# Nanobody design against a Pomacentridae pyrin domain-containing protein

The target was a pyrin domain-containing protein from Pomacentridae.

Target sequence: MTTPKEILLRTLEELGKEEFDKFKWYLNQEGVLEDFKSIPKSRLEDANRVNTVDQMVQINGTTNAIKVTEKVLMKMNKIELVRKISRTIKECTGK

Starting nanobody, numbered sequentially along the chain: QVQLQESGGGLVQAGGSLRLSCAASGSTFGISIMGWYRQAPGKEREFVAGIQRNGSASYADSVKGRFTISRDNDTVYLQMNSLKPEDTAVYYCAAFEWSERLGFITDEYWGQGTQVTVSS

The predicted pose of the binder on its target:
Amino acid sequence: MTTPKEILLRTLEELGKEEFDKFKWYLNQEGVLEDFKSIPKSRLEDANRVNTVDQMVQINGTTNAIKVTEKVLMKMNKIELVRKISRTIKECTGK
Amino acid sequence: QVQLQESGGGLVQAGGSLRLSCAASGSTFGISIMGWYRQAPGKEREFVAGIQRNGSASYADSVKGRFTISRDNDTVYLQMNSLKPEDTAVYYCAAFEWSERLGFITDEYWGQGTQVTVSS
């Protein structure tokens, strides 16, 4: 059974280094998602993909970590990756 | 409900061009993303190109520089230039609803597919 953190990790593993750095940049920005708490740069600047998933979940909880990931990927125009994670989430939640 | 109507497939020689079109109708207010996928015999359906309402386009590496996706409201186009036999597949139009509030794609709609055959 795939956990939410594993779904997020596999998603971030699809990003190359430059894309992953940009993803982390978005996590530090204000207003990415209405109820998302931005992650301080100090928690992100040397974070690998595993650390980043842990930070997202620790600071915002699992539901908001998933939402912000999809929203940031949409802003990054990663259309197919957004579709894949949305489908995986629907399968896990039955929605 | 959203219905997708595709056109423009056919047979073309390698190096040639085709232009695919797909019109969405019905309850299209929520559609944020439209795109094209393709499926060759014995292979999984794969992403070709997608475009958001604001015009931001994304392409699979295999078609970059050769294919151009464009959008006019709820109609999406795929200009396919420099076609290769490897591009032979059934091409499917897709439309996706995005919920800003929920933060994910809530619904997917698919066309019936149109055959593109590229002869050598």

Every structure and binding effect described here was predicted by computer, not measured.

## CDR2 and CDR3 along target residues M74 to R87

Step 1, S58P in the binder's CDR2, left computed binding about level. Serine had hydrogen-bonded to the backbone of N77 in a target loop, whereas proline rested against target N77 and I79. Binder A57 lost its backbone bond to N77, while binder E100 and F104 gained backbone bonds to target K71 and E70, respectively. These changes may have cancelled out. The starting design remained the template, the best design so far and the base for the next substitution.

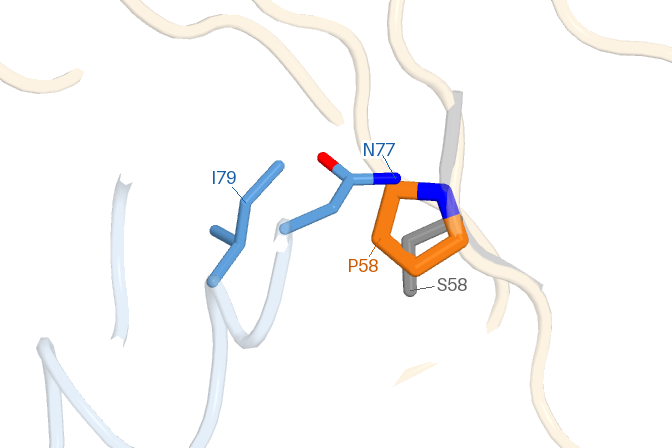
S58P is shown beside target N77 and I79, with the old side chain gray, the new one orange and target residues blue. These views use one predicted model apiece and draw its polar contacts as dashes; the text goes by what most predictions agree on, which may be fewer bonds.

Step 2, Q52Y/R101G, made predicted binding far weaker. In CDR2, Q52 had hydrogen-bonded to target N77 and the M74 backbone while lying against M74 and I79. The bulkier tyrosine kept only the M74 packing. CDR3 position 101 merely grazed target K67 before and after, so losing the glutamine was the likelier cause, although the substitutions were not separated.

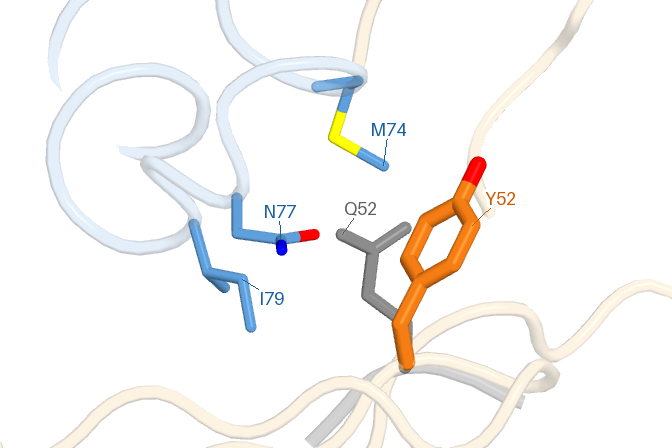
Q52Y is shown with target M74, N77 and I79.

With F96S in CDR3, step 3, computed binding went down. The phenyl ring had lain against R83 on a target helix. Serine hydrogen-bonded to that arginine instead, and binder S58 lost its bond to the target N77 backbone. A small hydroxyl apparently could not replace the broad surface that a ring offers an arginine.

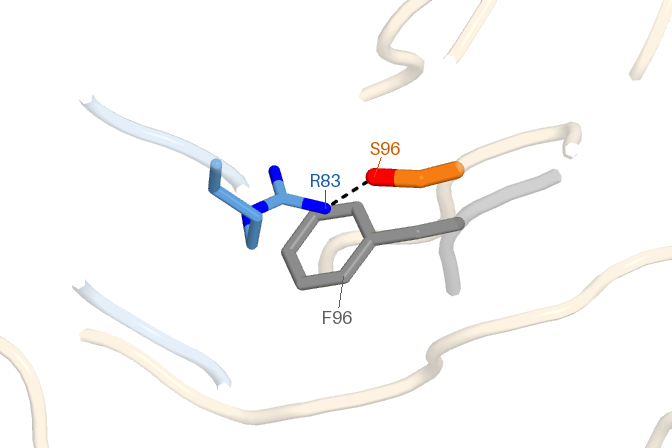
F96S appears next to target R83.

Step 4 combined G103S/E108L in CDR3, and computed binding fell sharply. Binder G103 had only brushed target K67 and E70, but E108 had formed a salt bridge with target R83 and leaned on R83 and R87. Removing an acid from beside these arginines was a plausible cause. However, the variant could not be placed reliably on the target, and neither substitution was tested alone.

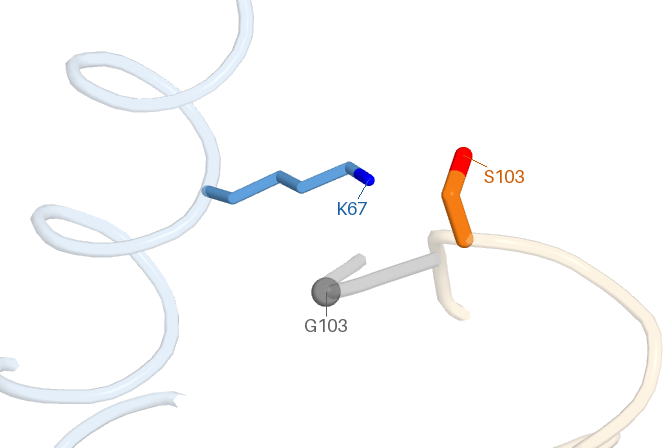
G103S is shown near target K67, with the variant laid onto the earlier design's pose.

## The target's N77 loop and the helix around S86

Step 5, S58D, made predicted binding stronger. Where serine had bonded to the backbone of target N77, aspartate bonded to the backbone of target I79 and packed against that residue. A carboxylate is a good acceptor for backbone NH groups, and nearby target K78 may also have favored its charge. The S58D design became the template.

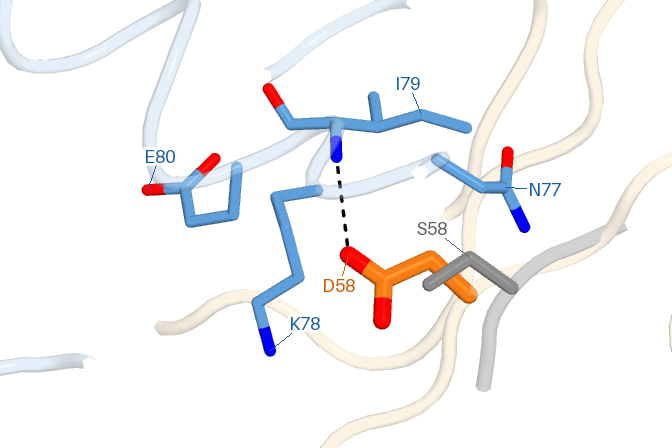
S58D is shown with target N77, K78, I79 and E80.

After I105Q in CDR3, step 6, computed binding was essentially unchanged. Isoleucine had sat against target V82 and R83, with its backbone bonded to target S86 and K90, while glutamine made no lasting contact. Among other shifts, binder D58 gained packing with target K78 and a bond to the E80 backbone, and binder F104 left target K90 and met V82. Those gains may have offset the losses. The template kept I105.

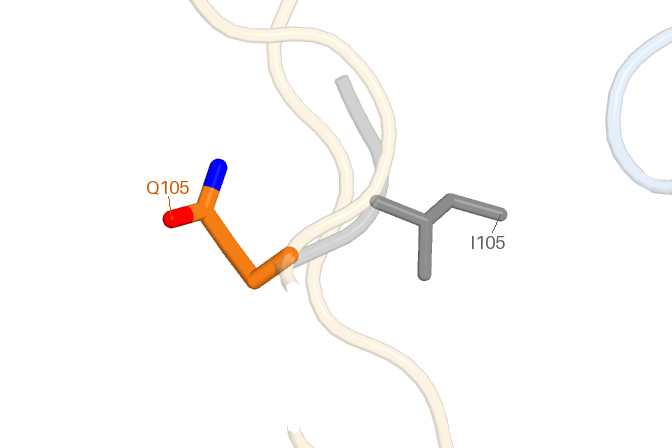
I105Q is shown with the old binder laid onto the new pose and no target residue close enough to draw.

Step 7, A57G in CDR2, made no real difference to predicted binding. Both residues hydrogen-bonded to target N77 through their own backbone, which suggested that the alanine methyl group contributed little. The substitution was not kept.

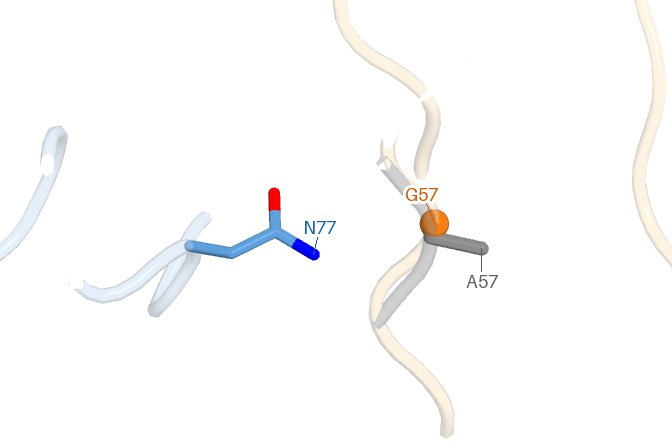
A57G appears beside target N77.

Computed binding went down with D58N in step 8. Asparagine lost the aspartate's packing and backbone bond with target I79, and only skimmed target N77, K78 and I79. Because the side chains are nearly the same shape, this pointed to the carboxylate's charge or its strength as an acceptor.

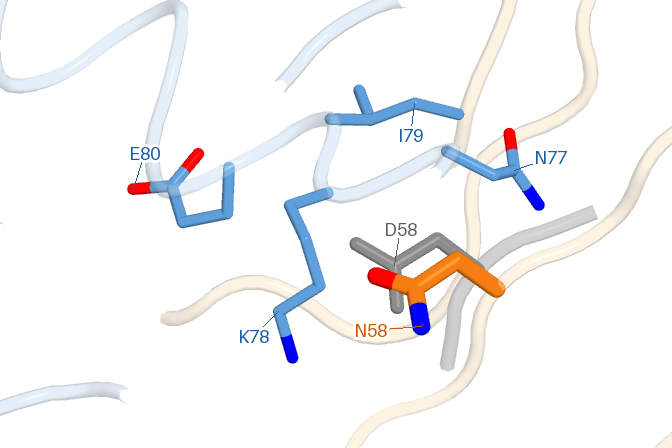
D58N is shown with target N77, K78, I79 and E80.

Step 9, D58H, also gave weaker predicted binding. Histidine hydrogen-bonded to target N77 and lay against N77 and I79, but the bond to the I79 backbone disappeared, as did binder W98's contact with target V82. Touching this loop was apparently not enough: of the residues tried at 58, only aspartate made that backbone bond.

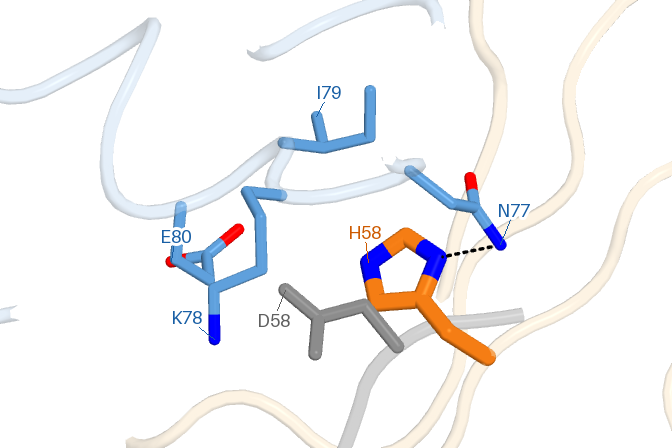
D58H is shown against target N77, K78, I79 and E80.

In step 10, I105H lowered computed binding. Histidine rested on target S86, giving up the V82 and R83 packing and the backbone bonds to S86 and K90. Binder W98 and F104 also came away from target E70 and K90, respectively. Glutamine had shed the same isoleucine contacts without a penalty, so the difference may have been that histidine brought no compensating gains elsewhere.

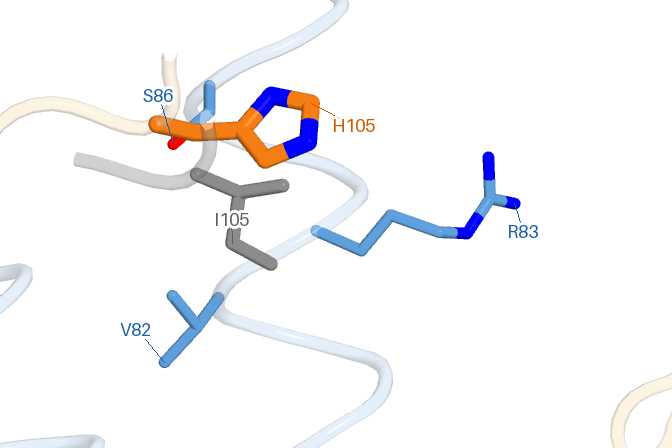
I105H is shown with target V82, R83 and S86.

Predicted binding was far weaker after step 11, G50E in CDR2. Glycine had been at the edge of contact with target I79, and the variant had no dependable binding position. A long, charged side chain probably fitted poorly beside that hydrophobic residue, though no reliable new contacts were available to confirm this.

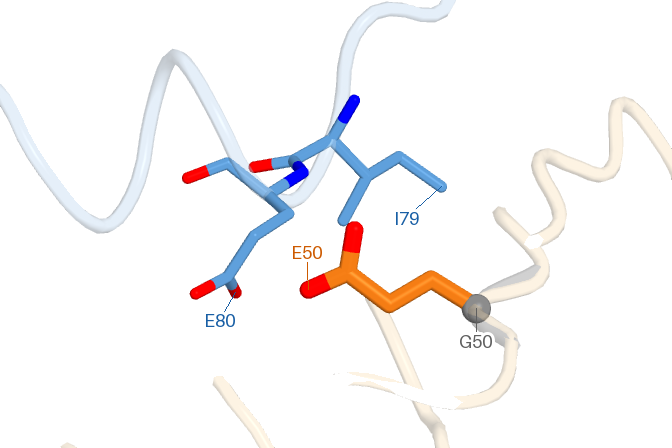
G50E is shown near target I79 and E80, with the variant laid onto the earlier design's pose.

Step 12, Q52M/D107Y, sent computed binding down. Methionine preserved the packing against target M74 and I79 but lacked the amide that had bonded to N77 and the M74 backbone. CDR3 position 107 stayed marginal to target K90. Bonds gained elsewhere, including binder S56 to target N77, apparently did not compensate. As in step 2, losing Q52 was the likely but unisolated cause.

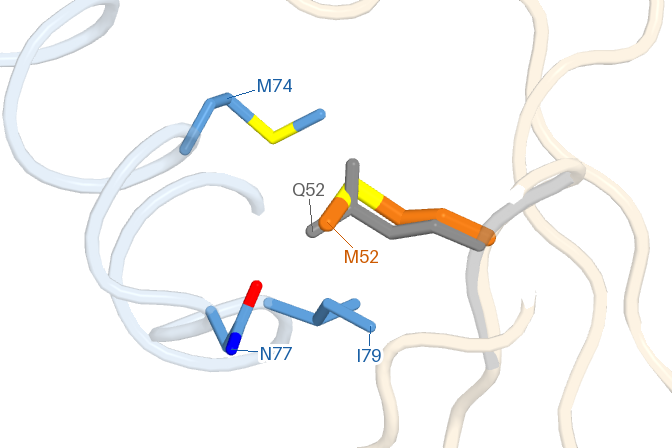
Q52M appears with target M74, N77 and I79.

## The target's K67 to M74 helix and the CDR2 edge

Step 13, G103A/F104R in CDR3, raised computed binding. Alanine settled against target K67 and K71, which glycine had only brushed. Arginine gave up the phenylalanine's packing with target S86, I89 and K90 and lay loosely near E70, S86, I89 and T93, while binder I105 lost its backbone bond to K90. The new methyl group may have suited the lysines' hydrocarbon stems, or the arginine's charge may have suited target E70, but neither substitution could be credited alone. Both joined S58D in the template.

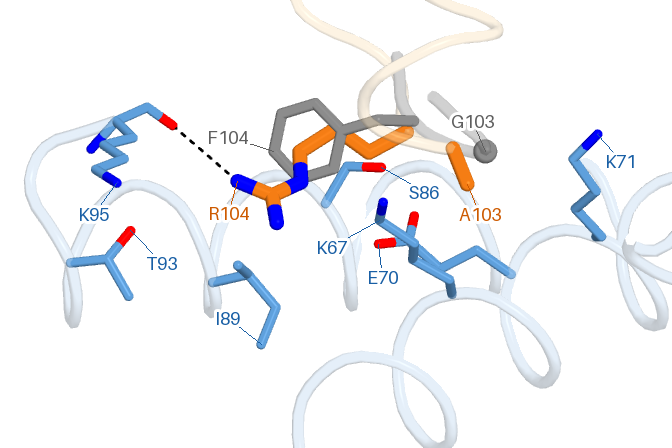
G103A/F104R is shown with target K67, E70, K71, S86, I89, T93 and K95.

With W98L in CDR3, step 14, predicted binding became weaker. Tryptophan had spanned target E70, M74 and V82, whereas leucine scarcely reached M74. The salt bridge from binder E100 to target K71 also vanished. The large indole probably both covered this surface and steadied the neighboring part of CDR3.

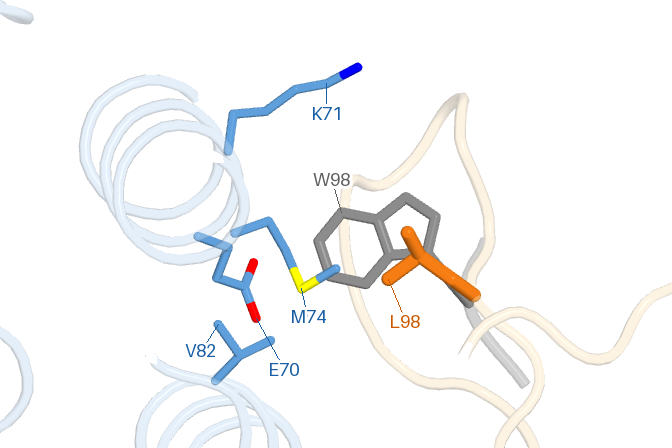
W98L is shown with target E70, K71, M74 and V82.

Step 15, G50T, reduced computed binding. Threonine made fuller contact with target I79 than glycine had, but binder D58 lost its packing and backbone bond there, and binder Q52 stopped packing against target M74. Together with G50E, this suggested that added bulk at 50 crowded out more useful CDR2 contacts.

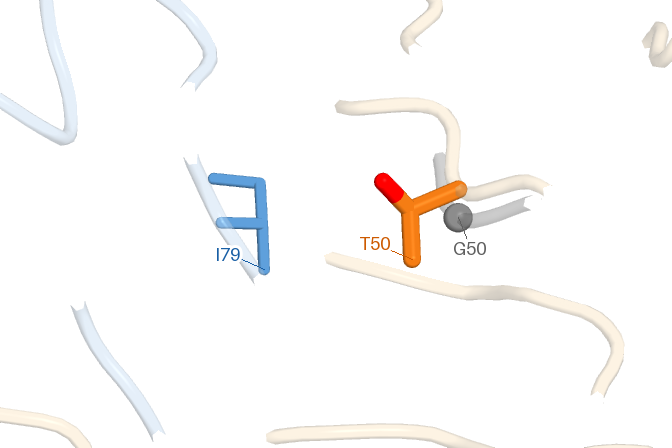
G50T appears beside target I79.

Predicted binding held steady with R101M in step 16. This CDR3 position bonded to target K67 through its own backbone, which methionine did as well as arginine. The side chain seemed to matter little, and the template kept R101.

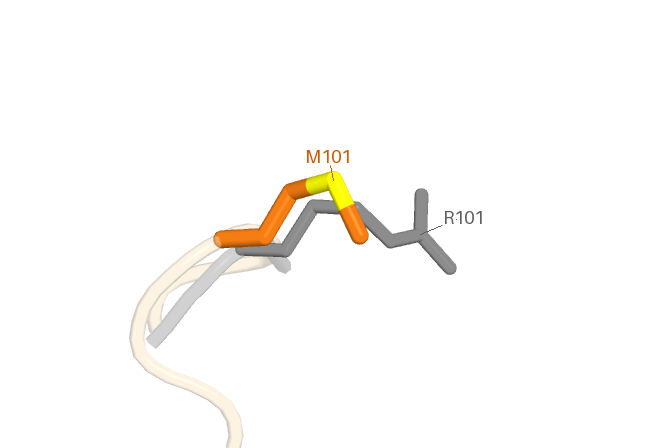
R101M is shown with no target residue close enough to draw.

Step 17, L102D in CDR3, left computed binding about where it had been. Both residues only grazed target K67, so the added acid found no salt bridge. Binder R101 lost its backbone bond to K67 at no evident cost. The template was unchanged.

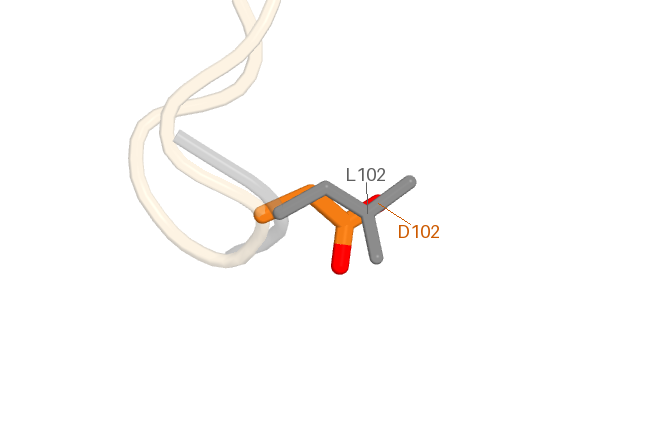
L102D is shown without target residues, as none lay near enough to draw.

Computed binding went up with S56G in CDR2, step 18. Serine had pressed against target N77, while glycine only skirted N77 and I79. Nearby, binder D58 gained packing with target K78 and a bond to the E80 backbone. A smaller, more flexible residue may have let the aspartate seat better, although the same gains had accompanied no net benefit in step 6. S56G entered the template.

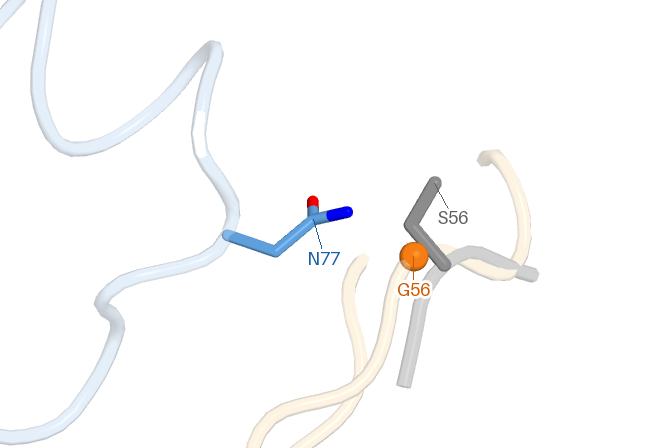
S56G is shown next to target N77.

Step 19, L102H, had no clear effect on predicted binding and was not kept. Histidine, like leucine, hardly reached target K67. Binder W110 gained contact with target R83, while binder R104 lost its packing with target I89. With hydrophobic, acidic and aromatic residues faring alike, position 102 appeared peripheral.

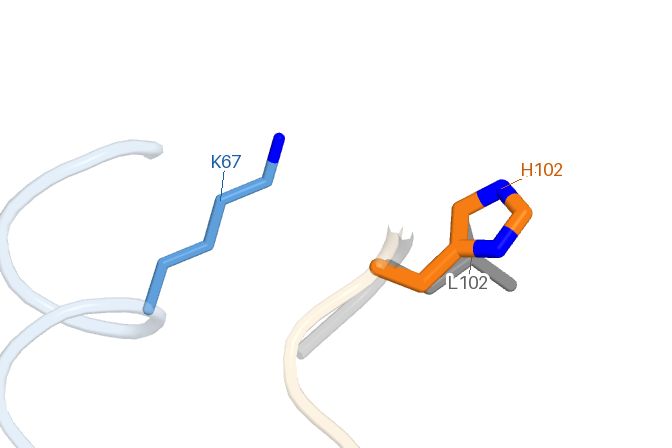
L102H appears near target K67.

## The whole interface

The best design was the template from step 18, S56G/S58D/G103A/F104R. Its predicted binding was far stronger than that of the starting nanobody, and its interface was modelled with confidence.

Final sequence: QVQLQESGGGLVQAGGSLRLSCAASGSTFGISIMGWYRQAPGKEREFVAGIQRNGGADYADSVKGRFTISRDNDTVYLQMNSLKPEDTAVYYCAAFEWSERLARITDEYWGQGTQVTVSS

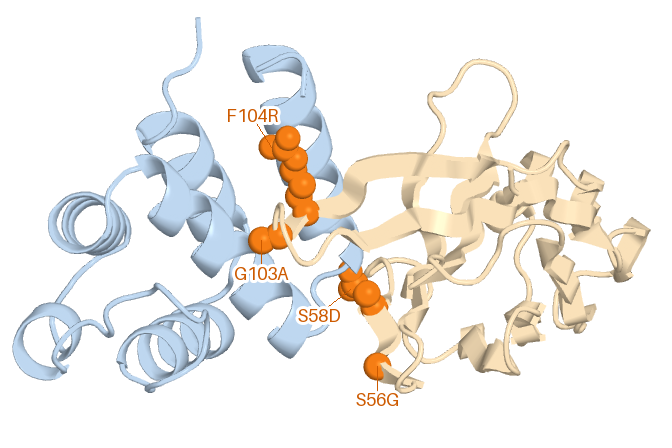
The final complex is shown with the target pale blue, the binder pale orange and side chains that differ from the start as orange spheres.

In CDR2, the predictions favored polar groups able to reach the target's backbone, with small residues around them. Binder D58 bonded to the backbone of target I79 and E80, and serine, asparagine and histidine all did less well. Glycine was preferred at 50 and 56. Binder Q52 combined packing and hydrogen bonding around target M74, N77 and I79, although it was replaced only in paired substitutions.

Along the target's helices, the predictions favored aromatic side chains: binder F96 against target R83, and W98 against E70 and M74. The best design also kept acids at 100 and 108, paired with target K71 and R83. Binder A103 and R104 were supported only as a pair, with alanine against target K67 and arginine lying on I89 and bonded to the K95 backbone. Binder I33 against target M74 and I79, Y37 against E80 and R83, and F47 against E80 were never varied.

The predictions argued against bulk at 50, smaller non-aromatic residues at 96 or 98, histidine at 105 and, less certainly, removing Q52 or E108. Binder positions 57, 101 and 102 tolerated the substitutions tried, with no clear gain in computed binding.